Researcher: The target is ATP synthase subunit delta from Eubacteriales: MSMTQAAINYAEVLYELAVPEDVILEMEEIFKNSAPLKKALENPVVEFKEKSAVIDRVFQPQIRSFLKVLCKYQSVSDIFEIVEAYKKIVNAHNHVVEAKLMYVTEPDDKQIAQMKEFVKQAYGCSAVELTTEQHKELLGGFILAVGHEEYDWSYRGRLRQLQQKLIRR

The starting nanobody, numbered sequentially along its chain, is: QVKLQESGGGLVQPGESLTLSCAVSVRLSDFSSTGWYRQAPGKQREMVASIVKSGFELYLDSVKGRFTVSRDNTKNTVKLQMNSLKPEDTAIYYCNAVKRLRGGADEYWGQGTQVTVSS

Modeller: All structures and effects on binding here are computed rather than measured, and reflect how a structure prediction model judges the interface.

Researcher: What does R102H do in the binder's CDR3?

Modeller: Computed binding stays about level. Arginine hydrogen-bonds to the backbone of target N94 and V96 and rests against N94. Histidine keeps both interactions with N94 and trades the V96 bond for contact with target V97, while binder F56 loses touch with target Y10. The starting design remains the template.

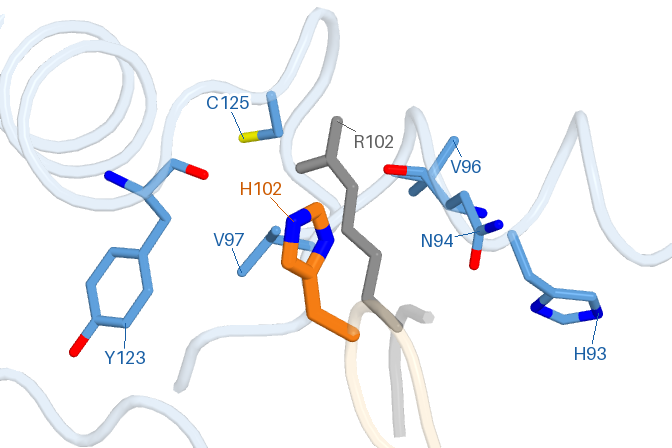
R102H beside target N94, V96 and V97, with the old side chain in gray, the new one in orange and target residues in blue. Dashes in these pictures mark polar contacts in a single prediction; some don't hold up in repeat predictions, and the text doesn't count them.

Researcher: And L58Y, in CDR2?

Modeller: That variant is far less likely to bind, by the model. Leucine nestles against target L17, S65 and F66. With tyrosine the binder cannot be placed reliably, so its contacts are unknown. The larger, more polar side chain may fit this mostly hydrophobic patch poorly.

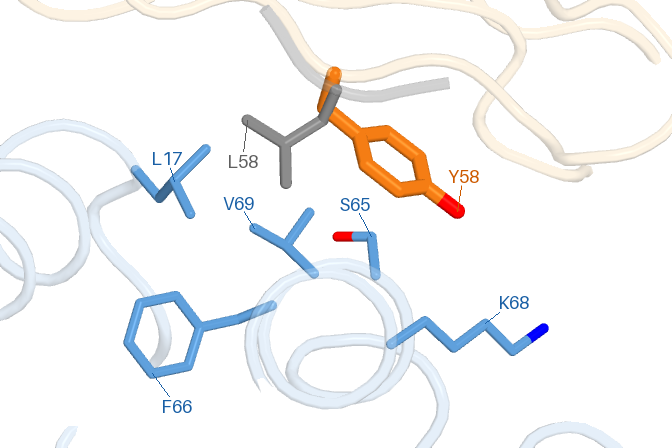
L58Y with target L17, S65 and F66.

Researcher: How does R102P fare in CDR3?

Modeller: It comes out ahead in the prediction and becomes the template. Proline gives up arginine's hydrogen bonds and only grazes target H93 and N94, but binder R100 gains a hydrogen bond to the backbone of target Y15. Proline restricts backbone motion, so it may hold the loop in a shape that serves its neighbours.

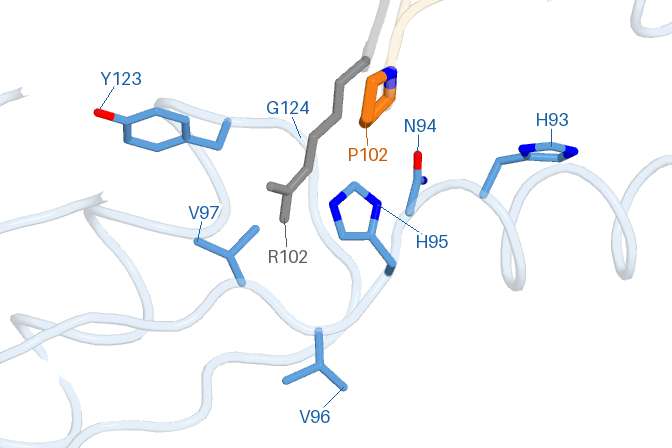
R102P near target H93, N94 and V96.

Researcher: What about R100P in the same loop?

Modeller: Computed binding goes down sharply. Arginine hydrogen-bonds to target Y86 and the Y15 backbone, and lies against Y15 and A18. Proline retains only the packing with Y15, and although binder P102 settles closer to target N94, that does not compensate. The likely cost is the loss of arginine's reach and hydrogen-bond donors.

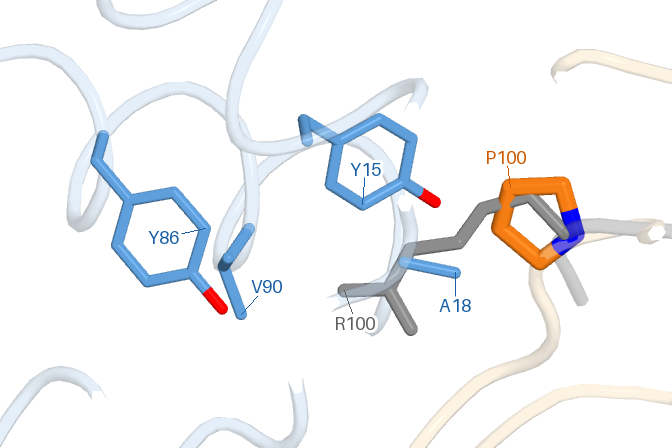
R100P with target Y15, A18 and Y86.

Researcher: What happens with F56Q in CDR2?

Modeller: The prediction hardly moves, so the template keeps F56. Phenylalanine touches target V13 and V69, whereas glutamine reaches only V13. Meanwhile binder V52 picks up target V13, binder L58 picks up target V69, and the backbone of binder S54 bonds to target E16. These gains may offset the missing ring.

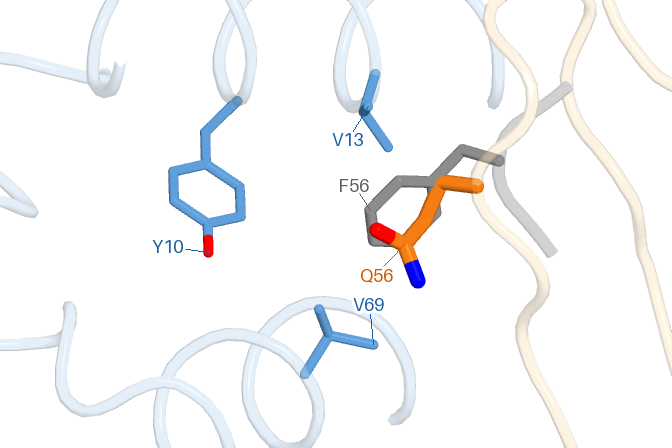
F56Q beside target Y10, V13 and V69.

Researcher: And R100F in CDR3?

Modeller: It is computed to be strongly unfavorable, and no dependable binding arrangement emerges. Phenylalanine offers bulk but cannot make arginine's side-chain hydrogen bonds, which suggests that the polar links to target Y15 and Y86 matter.

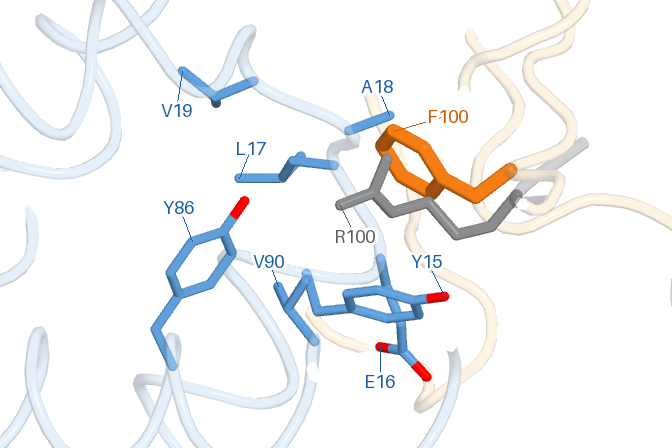
R100F overlaid on the template's pose, with target Y15, A18 and Y86.

Researcher: How does F56Y compare in CDR2?

Modeller: It falls far behind in the prediction. Tyrosine lies against target V13 and V69 just as phenylalanine does, so the contacts do not explain the drop. Since glutamine is tolerated, polarity alone is an unlikely cause. Perhaps a hydroxyl at the tip of a rigid ring is hard to accommodate here.

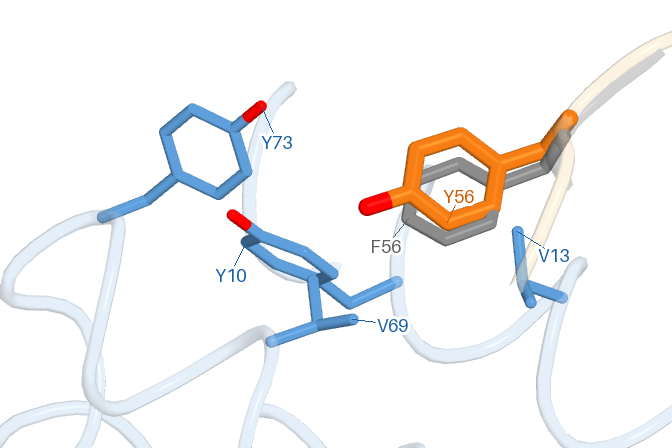
F56Y among target Y10, V13, V69 and Y73.

Researcher: What does R100E do in CDR3?

Modeller: It is predicted to diminish binding greatly. The model finds no trustworthy placement to compare with arginine's contacts at target Y15, A18 and Y86. Glutamate reverses the charge and, like proline and phenylalanine, has no side-chain donor for a backbone carbonyl, which may be their shared weakness.

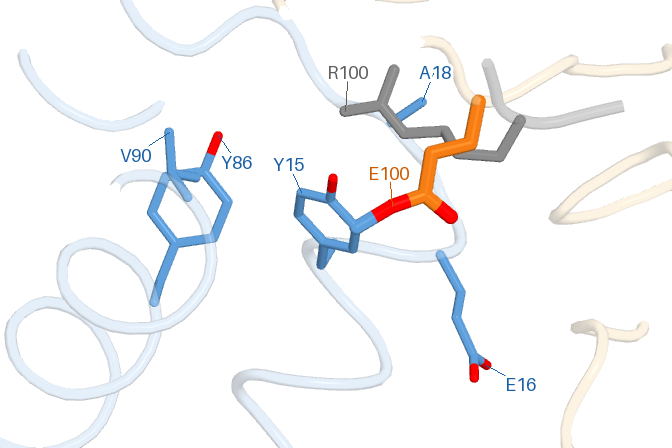
R100E near target Y15, E16, A18 and Y86.

Researcher: And S54Y, in CDR2?

Modeller: Computed binding drops steeply. Serine's hydrogen bond to target E16 gives way to simple packing against that residue, and binder L58 loses contact with target S65. A short side chain seems to put the hydroxyl where the carboxylate can accept a bond, while tyrosine probably carries it too far out.

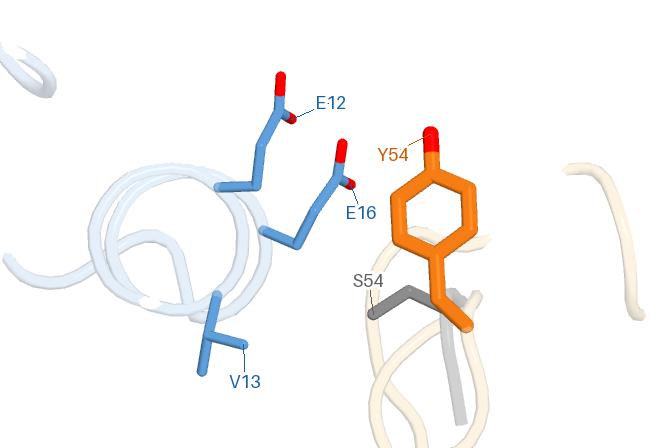
S54Y with target E12, V13 and E16.

Researcher: What comes of P102L in CDR3?

Modeller: The model makes this variant less likely to bind than the template. Leucine presses against target N94, where proline only skims H93 and N94. Closer contact brings no benefit, which fits the idea that proline contributes through loop shape.

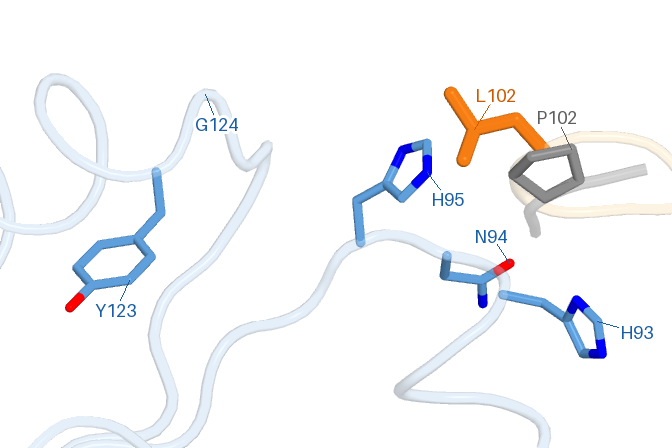
P102L beside target H93 and N94.

Researcher: How about S33N, in CDR1?

Modeller: It is computed to be roughly neutral and is not carried forward. Serine makes only glancing contact with target E16 and L17. Asparagine hydrogen-bonds to the backbone of both and leans on L17. The new bonds may only repay the cost of stripping water from the amide.

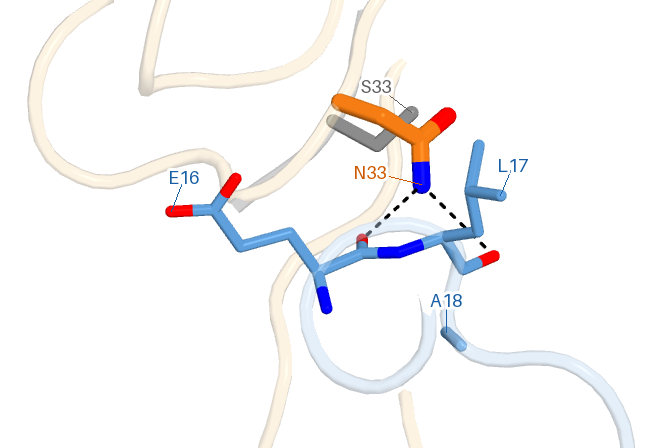
S33N with target E16, L17 and A18.

Researcher: What is the effect of G103R in CDR3?

Modeller: It is predicted to diminish binding. The glycine backbone hydrogen-bonds to target N94, which arginine merely brushes, and binder R100 also loses its bond to the target Y15 backbone. Glycine can adopt backbone angles that other residues resist, and the loop may need that freedom here.

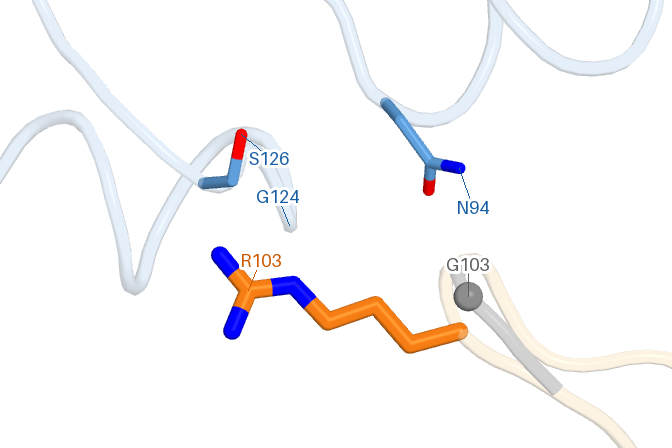
G103R near target N94, G124 and S126.

Researcher: And F56P in CDR2?

Modeller: That change comes out far behind in the prediction. Phenylalanine's contacts with target V13 and V69 vanish, proline finds no lasting partner, and the binder shifts. Binder S33 and Q44 gain hydrogen bonds to the target's E16 backbone and R64, respectively, and binder M47 meets target L17. However, binder L58 leaves target S65, and binder D61 loses its bond to target S52. Proline may distort CDR2 as well as removing its ring contacts.

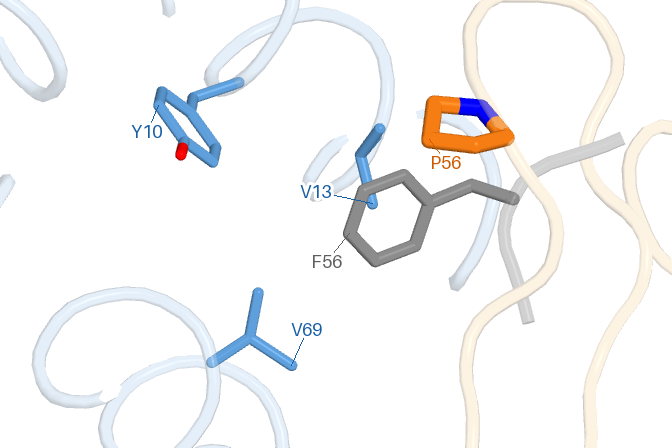
F56P with target Y10, V13 and V69.

Researcher: Where does S33H, in CDR1, land?

Modeller: Computed binding goes down. Histidine replaces serine's light touch with a hydrogen bond to the target E16 backbone and packing against L17, but binder R100 loses its bond to the target Y15 backbone. The ring may gain its own contacts at the expense of nearby CDR3.

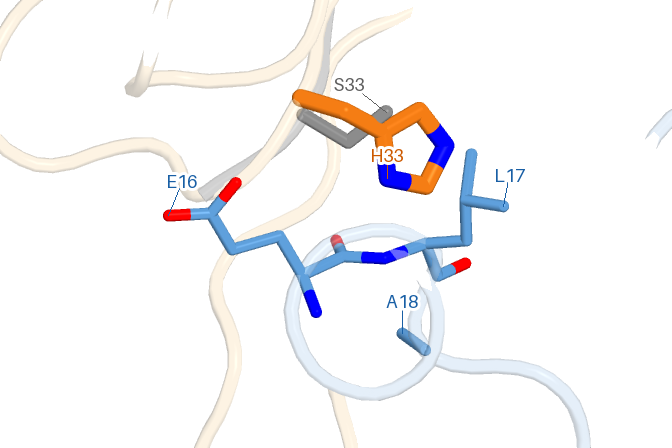
S33H beside target E16, L17 and A18.

Researcher: What about L58R in CDR2?

Modeller: It is computed to be unfavorable. Arginine keeps leucine's contacts with target L17 and S65 but loses target F66, which binder F56 now touches. Taken with the tyrosine variant, this suggests that the patch prefers a compact, nonpolar side chain.

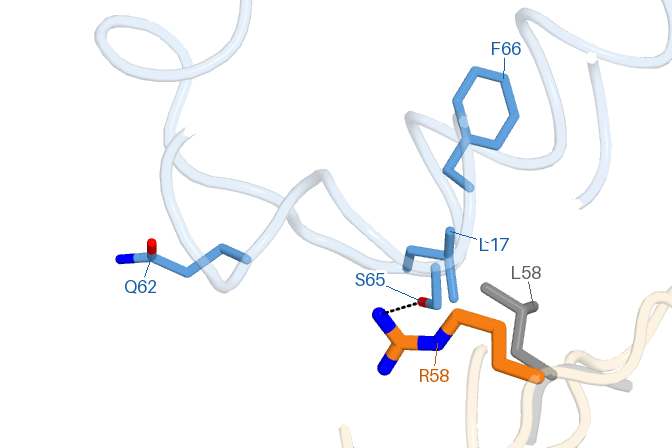
L58R among target L17, Q62, S65 and F66.

Researcher: How does S33A fare in CDR1?

Modeller: It is about as likely to bind as the template, by the model, so serine stays. Alanine rests on target L17, which serine scarcely reaches. Binder V52 gains contact with target V13, and the backbone of binder S54 bonds to target E16. The hydroxyl at binder position 33 appears dispensable.

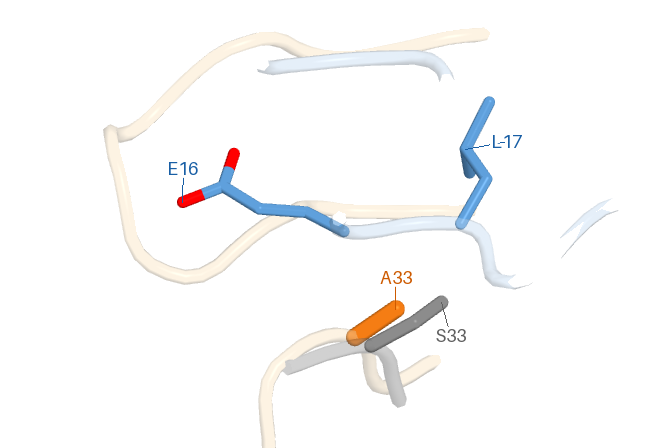
S33A with target E16 and L17.

Researcher: And V52T, in CDR2?

Modeller: It is predicted to boost binding and becomes the template. Threonine preserves valine's packing against target E16 and L17 and adds a hydrogen bond to E16, as does the backbone of binder S54. Threonine has nearly valine's shape, with a hydroxyl in place of one methyl, so it probably gives the acidic residue a partner without disturbing the fit.

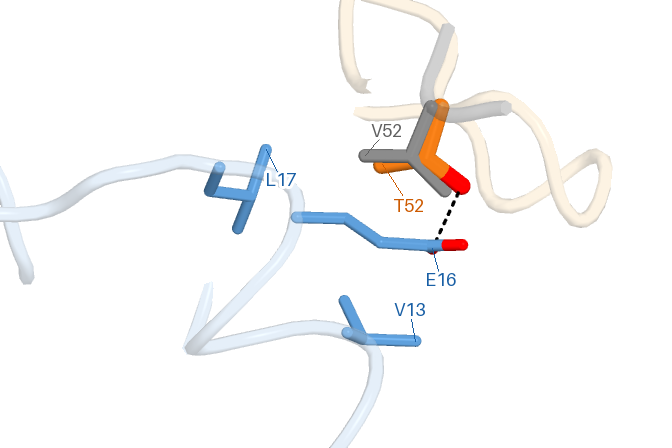
V52T beside target V13, E16 and L17.

Researcher: Which design is best overall?

Modeller: V52T/R102P, which is far more likely to bind than the starting design, by the model, and has a confidently predicted interface. Its sequence is: QVKLQESGGGLVQPGESLTLSCAVSVRLSDFSSTGWYRQAPGKQREMVASITKSGFELYLDSVKGRFTVSRDNTKNTVKLQMNSLKPEDTAIYYCNAVKRLPGGADEYWGQGTQVTVSS

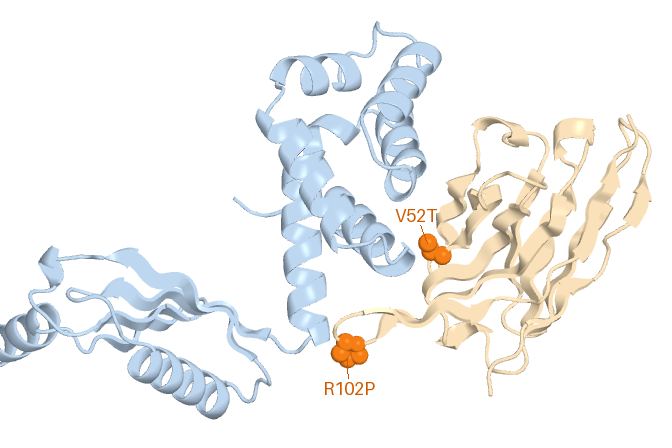
The whole final complex, with the target in pale blue, the binder in pale orange and the V52T/R102P side chains as orange spheres.

Researcher: What does this target want from a binder?

Modeller: The predictions favor small hydrogen-bonding residues around target E16, supplied by binder S32, T52 and S54. Beside them, they favor hydrophobic packing, with binder F56 against target Y10, V13 and V69, and binder L58 against target L17 and S65. Framework D61 adds a hydrogen bond to target S52 and a salt bridge to target K68, although no variant tests it or binder S32.

In CDR3, the preference is for arginine at 100 to reach target Y15 and A18, proline at 102, apparently for loop shape, and glycine at 103 for its backbone bond to target N94. There is some latitude at binder position 33, which accepts alanine or asparagine, and at 56, which accepts glutamine.

The predictions argue against replacing binder R100, and against histidine at 33, tyrosine at 54, 56 or 58, proline at 56, leucine at 102 and arginine at 58 or 103. Extra contacts alone are a poor guide here: the favored changes preserve the hydrophobic packing while adding hydrogen bonds to target Y15 and E16.